# Designing a minibinder against a MucR family regulator

The target is a MucR family transcriptional regulator from Rhodobacterales.

Target sequence: MSGTGAGDGSGRGLRPRPAVPVETSVTPDYIICLETGRKLVLLRRHLRERLNLTPEEYRRKWGLPPEYPMAAPNYARKRAQIYP

Starting binder sequence: MKKKLKKLLELLKRLKKDEKFKEYAKKMDEKYGVDFSEDFYEVLEKFIKRVDEGKVTKEDFEDLMEQFEVLYLLDGGVNPEIAEKLFELLYEQ

Predicted structure:
């Protein structure tokens, strides 16, 4: 079943047009919000404040894996080193 | 409003008006290719407003702390006095 989307609540059947390809949305220094095109170090707050979306709702909307990051990888790695 | 929170608020209000810091935040945007400064000031302004209204929440503190953590971790910190004060308020209460 492809393209009609009537019975599929995953979001892959009704794929909105992302600001950039999903494959290019994560770089070491920033994440590009697929909805707004903003280059952000911290995605979670942006989703909440500008889009009224939780991380799970955002991942579901765009068909993203559960491990899709909510903060830029370089920042997240450095932050993890502070919190043992 | 507790004494520690009042001191933090005064520092943040001064930072909000600081044109040198505003220029620094814009340079950080350029250095890392990110939209940091707009988000930073949005969080800063919301925090100040909610403290003044007596409605500040733990989430507001966490949002603000994350902004300063970005500055500290990417650029080595711009104002350790503010970061230290935030840690005191979040973790030593």
């Amino acid at each position: 079943m492809s393209g009609t989307g009537a019975g599929d609540g995953s979001g892959r059947g009704l794929r909105p047009r992302p600001a950039v390809p999903v494959e290019t949305s994560v770089t070491p220094d920033y994440i590009i919000c697929l909805e707004t095109g903003r280059k952000l170090v911290l995605l979670r707050r942006h989703l909440r404040e500008r889009l009224n979306l939780t991380p799970e709702e955002y991942r579901r909307k765009w068909g993203l894996p559960p491990e899709y990051p909510m903060a830029a990888p370089n920042y997240a790695r450095k932050r993890a080193q502070i919190y043992p | 409003m507790k004494k520690k929170l009042k001191k933090l608020l005064e520092l943040l209000k001064r930072l909000k008006k600081d044109e040198k810091f505003k220029e620094y935040a814009k340079k950080m945007d350029e250095k890392y290719g990110v939209d940091f400064s707009e988000d930073f000031y949005e969080v800063l302004e919301k925090f100040i407003k909610r403290v003044d209204e007596g409605k500040v929440t733990k989430e507001d503190f966490e949002d603000l702390m994350e902004q300063f953590e970005v500055l500290y971790l990417l650029d080595g910190g711009v104002n350790p006095e503010i970061a230290e004060k935030l840690f005191e308020l979040l973790y030593e209460q």

All structures and binding outcomes here are computed from models of the complex, and none has been measured.

## V70F and L73D

Q: In the model, do the binder replacements V70F and L73D tighten or loosen the complex?

A: They loosen it greatly, and the starting design remains the current lead. In its fourth helix, V70 rests against target V41, L42 and Y75, while L73 lies against target Y75, K78, R79 and I82. The variant cannot be placed reliably, so its contacts are unknown. Phenylalanine may crowd the first site, and aspartate may suit the second poorly because it brings charge and little nonpolar surface.

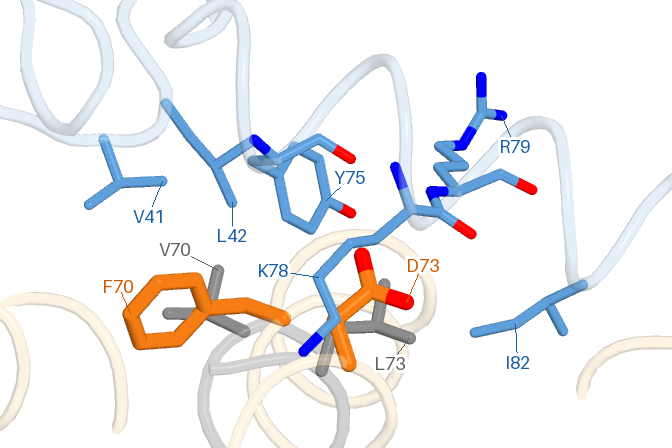
Binder replacements L73D and V70F near target V41, L42, Y75, K78, R79 and I82, with old side chains gray, new ones orange and target residues blue. Throughout, dashed lines are the polar contacts of just the one model drawn; a bond that most other predictions lack is treated as absent in the text.

## D39S and L73F

Q: How would D39S and L73F change the binder's predicted engagement with the target?

A: They leave it about the same, and the lead stands. In the binder's third helix, D39 forms a salt bridge with target R45, whereas serine only grazes target R38 and L40. Binder F73 keeps contact with target Y75 and K78 but loses R79 and I82. Both replacements seem tolerable, although their effects could offset each other.

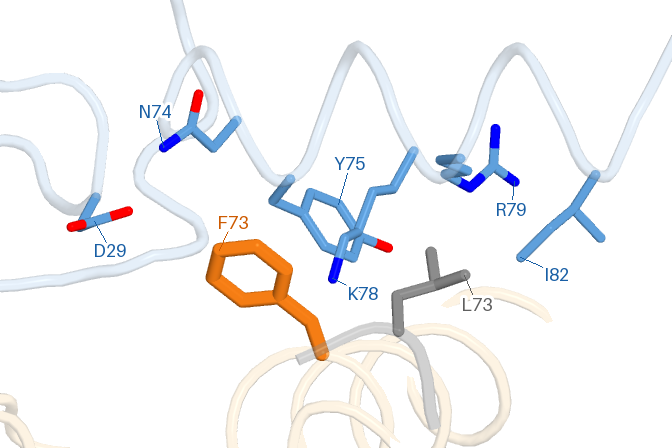
Binder L73F beside target Y75, K78, R79 and I82.

## V34L and L73K

Q: Do V34L and L73K sacrifice predicted binding strength?

A: Yes, a great deal, and both are dropped. Binder V34 sits in a loop against target Y30, but the model finds no dependable arrangement for the variant. Lysine at binder position 73 would bring positive charge near target K78 and R79, a plausible source of repulsion. The larger leucine in the loop may also contribute.

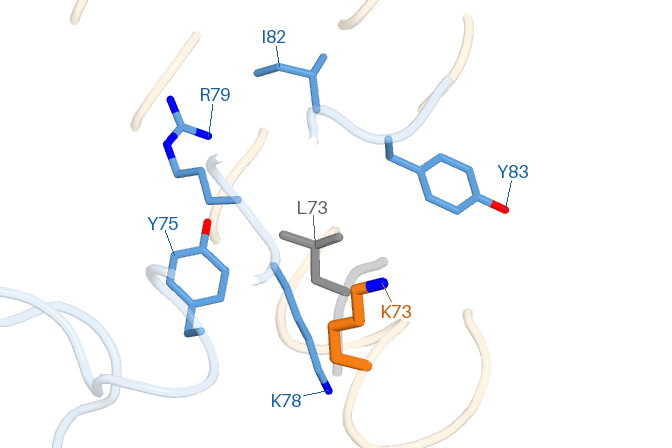
Binder L73K beside target Y75, K78, R79 and I82.

## D63L and L73I

Q: Would you expect D63L and L73I to loosen the binder's hold?

A: Yes, the predicted hold loosens, so the lead is unchanged. Leucine at position 63, in the binder's fourth helix, still touches target R45 but gives up aspartate's salt bridge with target R48. Binder I73 keeps leucine's neighbours without the backbone hydrogen bond to target K78, and binder E69 loses contact with target Y75. The missing salt bridge may matter more than removing an acid from beside target E49.

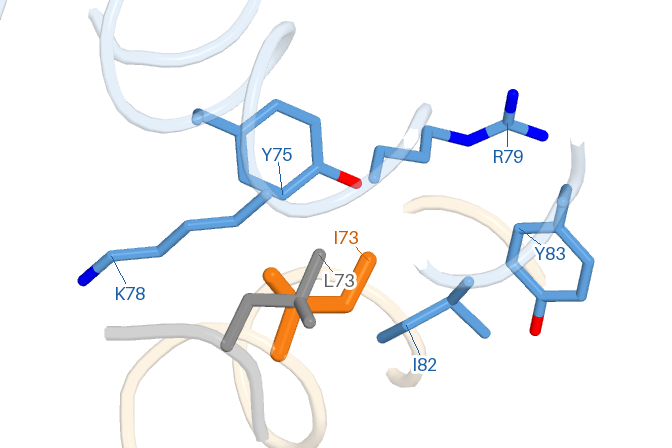
Binder L73I beside target Y75, K78, R79 and I82.

## D35N and V70A

Q: In your opinion, do D35N and V70A push the predicted affinity up or down?

A: Down, and neither is kept. In the binder's loop, N35 retains the backbone-to-backbone hydrogen bond with target K39. However, it loses aspartate's salt bridge with target R38 and a further hydrogen bond to the K39 backbone. Binder A70 still touches target L42 and Y75 but no longer reaches V41. Lost charge pairing, poorer nonpolar filling or both could be responsible.

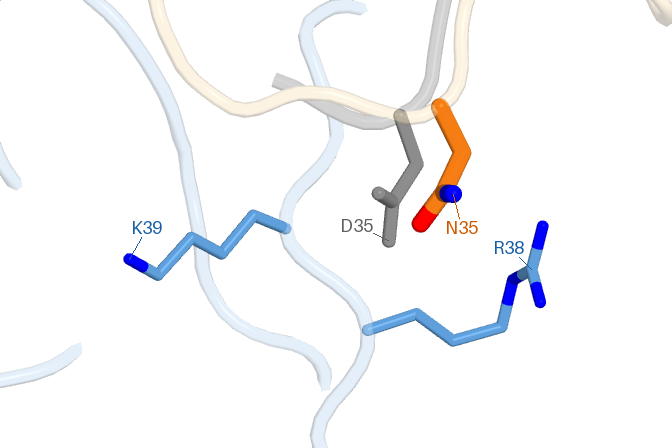
Binder D35N beside target R38 and K39.

## E38S and E42R

Q: Is the modelled complex tighter or looser with E38S and E42R?

A: Much looser, so the lead stays. Both glutamates sit in the binder's third helix, where E38 pairs with target R38 and R50, and E42 with target R45 and R50. Serine merely brushes target R50, and the new arginine puts a like charge beside it. Binder V34, D35 and D39 also lose contacts, although others form. Stripping acids from an arginine-rich surface while adding positive charge probably explains the decline.

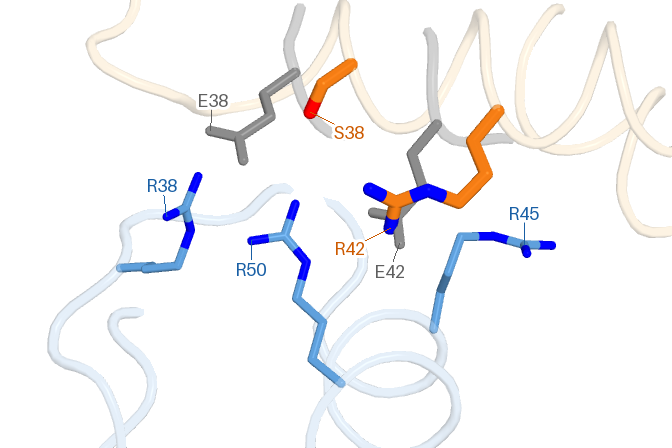
Binder E42R and E38S facing target R38, R45 and R50.

## E42Q and E66M

Q: What do E42Q and E66M do to predicted engagement?

A: They leave it essentially unchanged and are not adopted. Binder Q42 trades its salt bridges for a hydrogen bond to target R45. In the fourth helix, binder M66 exchanges a salt bridge with target R44 for contact with target L42. Binder D39 also loses its link to target R45, and binder E69 rests less on target Y75. The new polar and nonpolar contacts may make up for these losses.

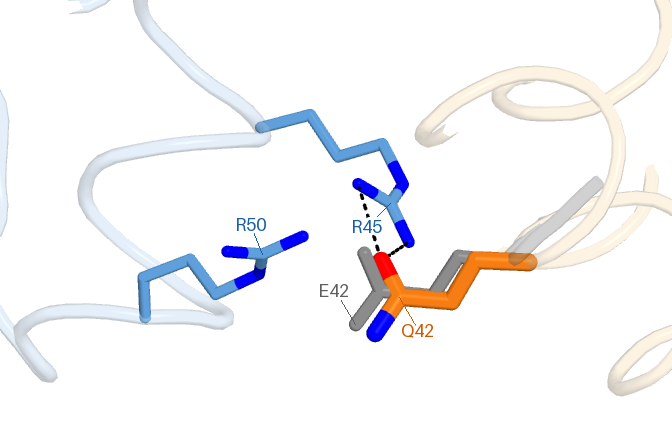
Binder E42Q facing target R45 and R50.

## E38S and E69R

Q: Do E38S and E69R cost the binder any predicted strength?

A: No, strength improves, and this variant becomes the current lead. Binder S38 forms a hydrogen bond with target R38 in place of glutamate's salt bridges. In the fourth helix, binder R69 still lies against target Y75, but loses the hydrogen bonds to Y75 and Y83 and now faces target R79 with a like charge.

Those changes alone do not explain a gain. However, binder E66 picks up a hydrogen bond to target Y75 and a salt bridge with R79, so the benefit may come from this rearrangement. Neither replacement can be credited separately.

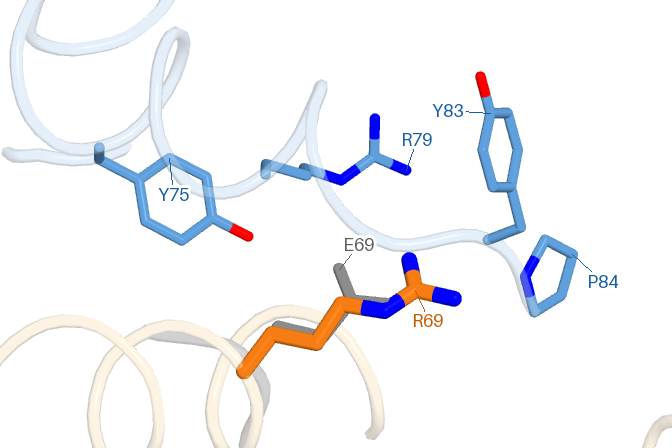
Binder E69R beside target Y75, R79, Y83 and P84.

## D39F and E42R

Q: Should D39F and E42R be expected to weaken the binder's grip?

A: Yes, the predicted grip is far weaker, and the lead is retained. In that lead, binder D39 and E42 both pair with target R45, and E42 also pairs with target R50. The variant has no trustworthy docked structure. Replacing these acids with a bulky ring and a positive charge probably suits the arginines poorly.

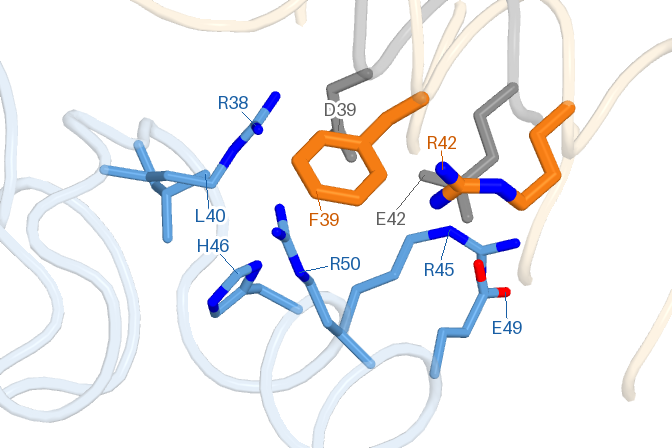
Binder D39F and E42R near target R38, L40, R45, H46, E49 and R50.

## E42I and E66M

Q: Which way would you say E42I and E66M move the computed affinity?

A: Sharply down, so both are discarded. The model cannot settle on a placement. Unlike the glutamine tolerated earlier, isoleucine at binder position 42 cannot hydrogen-bond to target R45 through its side chain. E66M also appeared in that neutral variant, but binder E66 now bonds with target Y75 and R79, so replacing it may cost more.

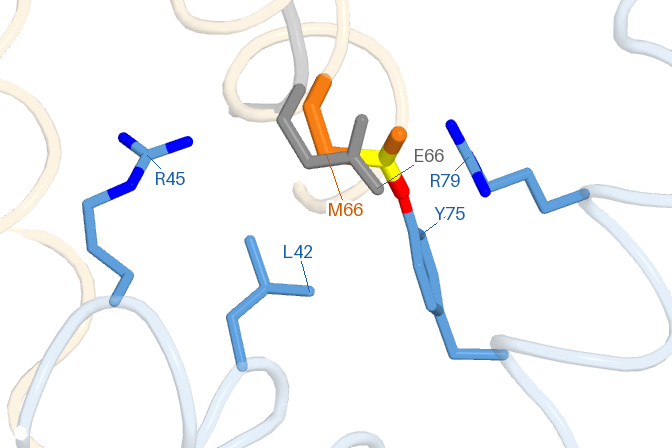
Binder E66M near target L42, R45, Y75 and R79.

## G33E and D39W

Q: Do G33E and D39W tighten or loosen the computed complex?

A: They loosen it considerably and are not kept. Binder loop position 33 only skims target Y30 and K39 with either residue. Binder W39 swaps the salt bridge with target R45 for contact with R45, H46, E49 and R50. Target R45 gains binder D63 as a partner but also comes near the like charge of binder K46. Since serine is tolerated at position 39, bulk seems a likelier problem than lost charge, though removing glycine could also strain the loop.

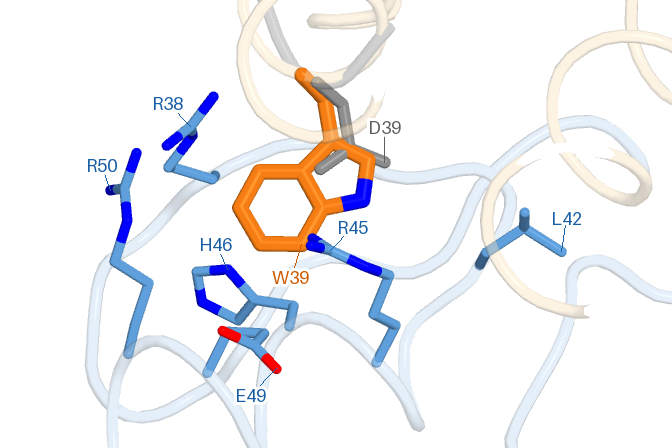
Binder D39W among target R38, R45, H46, E49 and R50.

## E42S and Q67W

Q: How does modelled engagement respond to E42S and Q67W?

A: It weakens greatly, leaving the lead in place. Binder S42 hardly reaches target R45, and glutamate's salt bridges disappear. In the fourth helix, binder W67 rests on target L42, which glutamine only grazed, and binder D63 gains a salt bridge with target R45. These additions apparently cannot replace a long polar side chain at position 42, although tryptophan may carry its own cost.

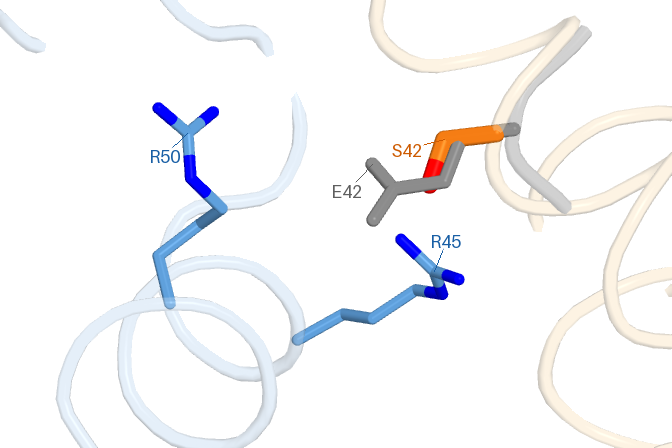
Binder E42S facing target R45 and R50.

## V34L and V70H

Q: Is predicted strength sacrificed with V34L and V70H?

A: Yes, heavily, and neither carries forward. Binder L34 keeps contact with target Y30 and adds V41, while binder H70 touches target V41 but loses L42 and Y75. Binder Y72 gains contact with target I82, and binder L73 loses its backbone bond to target K78. A polar ring probably fits valine's nonpolar site badly, but V34L has now appeared in two much weaker variants and may share responsibility.

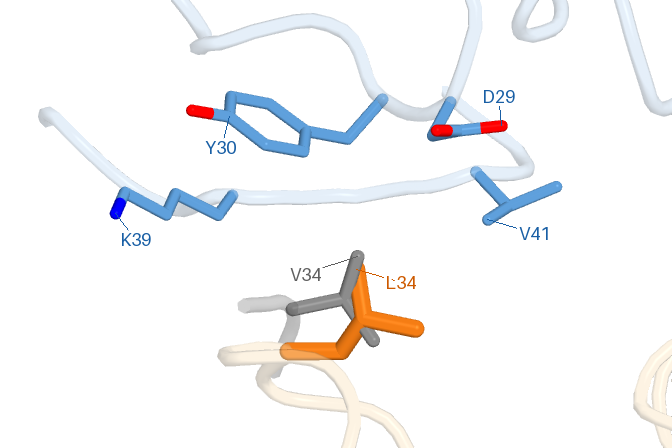
Binder V34L near target D29, Y30, K39 and V41.

## Y32F and E66S

Q: Would you expect a looser hold from Y32F and E66S?

A: Yes, the modelled hold is much looser, so the lead stands. Position 32, in the binder's second helix, has only slight contact with target Y30 before and after. Binder S66 loses the hydrogen bond to target Y75 and the salt bridge with R79, and scarcely touches L42 or Y75. Binder R69 also slips off target Y75. The contacts point to E66S as the likelier cause.

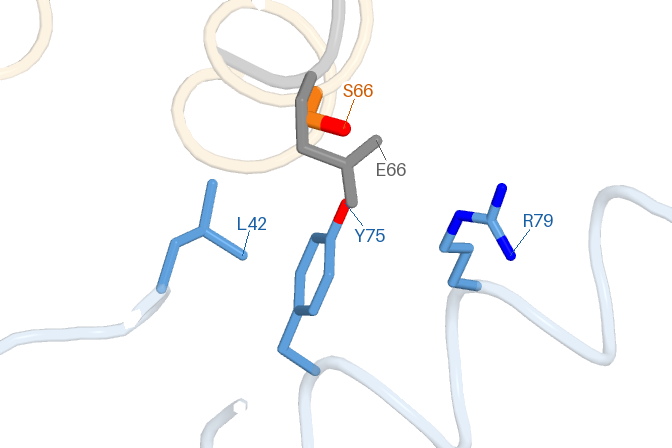
Binder E66S near target L42, Y75 and R79.

## V34T and L73V

Q: In your view, do V34T and L73V raise or lower the predicted affinity?

A: They raise it, and this variant, which retains S38 and R69, becomes the current lead. Binder T34 keeps valine's branched shape and its contact with target Y30. Binder V73 still meets target Y75, K78, R79 and I82, although the backbone bond to K78 is lost. Binder Y32 and D35 gain close contact with target D29 and K39 respectively, and binder R69 shifts from target Y75 to Y83. Compact side chains may let the surfaces settle together better, but the two effects cannot be separated.

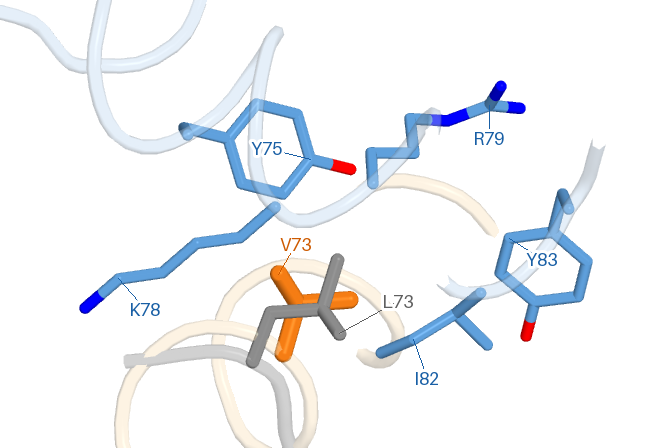
Binder L73V beside target Y75, K78, R79, I82 and Y83.

## D63L and V70A

Q: In the model, do D63L and V70A make the complex tighter or looser?

A: Far looser, and both are dropped. Binder L63 lies against target R45 and R48 but cannot form the salt bridge with R48, while binder A70 again loses target V41. Other contacts shift, and binder E42 loses its salt bridge with target R45. Each replacement has already appeared in a weaker variant, which suggests that both the acid and the valine are useful.

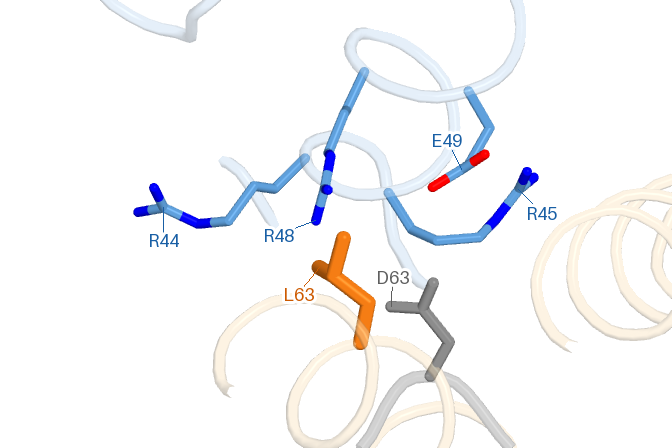
Binder D63L near target R44, R45, R48 and E49.

## D39E and Q67E

Q: How would D39E and Q67E alter computed engagement?

A: They leave it about level, and the lead does not change. The longer binder E39 keeps the salt bridge with target R45, adds one with R38 and touches L40. Binder E67, like glutamine, only brushes target L42 and R45. Binder R69 loses close contact with target R79, and the added interactions bring no evident net gain.

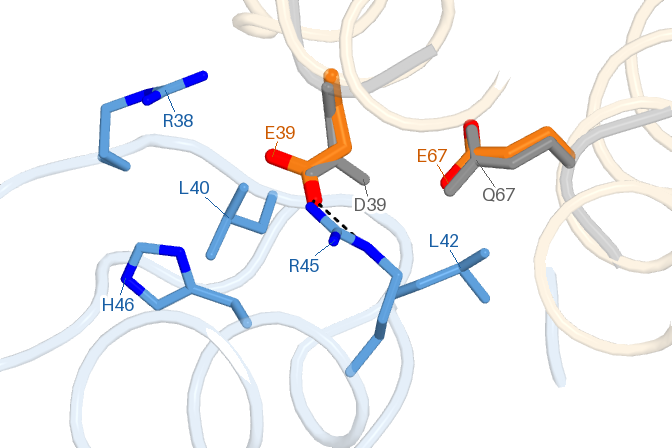
Binder D39E and Q67E near target R38, L40, L42, R45 and H46.

## D39E and R69E

Q: Do D39E and R69E give up predicted binding strength?

A: No, strength is roughly preserved, though the lead is not displaced. Binder E39 again reaches target R38, L40 and R45. Binder E69 regains its salt bridge with target R79 but no longer rests against Y83, while binder E66 loses its bonds to target Y75 and R79. The two glutamates appear to be alternative partners for R79, so arginine at position 69 may not be essential.

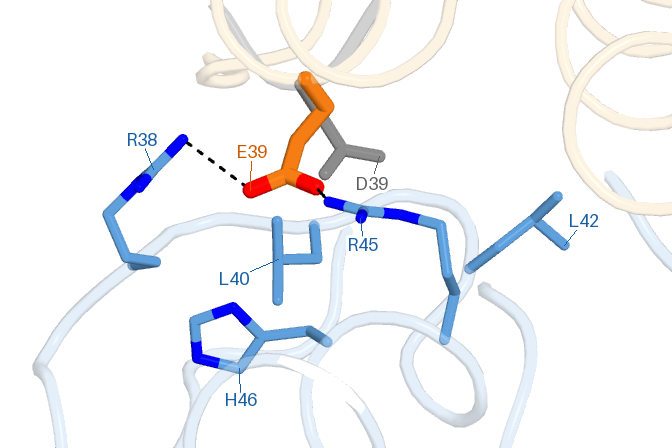
Binder D39E near target R38, L40, R45 and H46.

## What this target wants from a binder

The best design carries V34T, E38S, E69R and L73V. It is predicted to bind far better than the starting design, and its modelled interface is confident.

Final binder sequence: MKKKLKKLLELLKRLKKDEKFKEYAKKMDEKYGTDFSSDFYEVLEKFIKRVDEGKVTKEDFEDLMEQFRVLYVLDGGVNPEIAEKLFELLYEQ

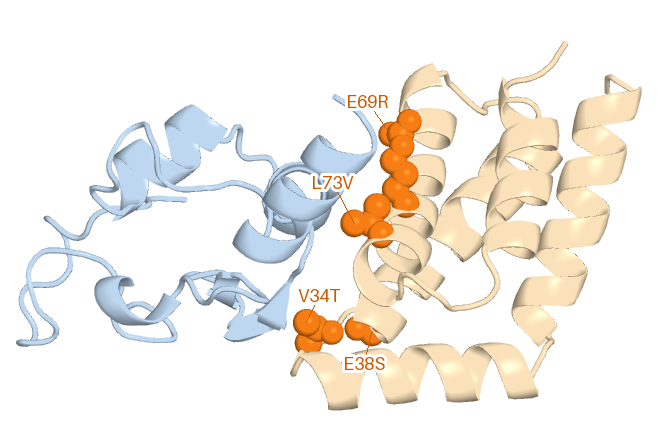
The whole final complex, with the target pale blue, the binder pale orange and side chains that differ from the start as orange spheres.

Because replacements came in pairs, preferences at single positions are inferences. The predictions favor acids facing the target's arginines: binder E42 against target R38, R45 and R50, binder E59 and D63 against target R48, and binder E66 against target R79 and Y75. Glutamine is tolerated at binder position 42, and serine or glutamate at 39. More acid is not always better, since the best design has serine at 38 and arginine at 69.

They also favor compact nonpolar side chains in the fourth helix, with binder V70 against target V41, L42 and Y75, and binder V73 against target Y75, K78, R79 and I82. In the loop, they favor binder T34 beside target Y30 and binder D35 bonded to the backbone of target K39.

On the binder, the predictions argue against leucine at 34 or 63, aromatic rings at 39, arginine, isoleucine or serine at 42, serine at 66, alanine or rings at 70, and charged side chains at 73.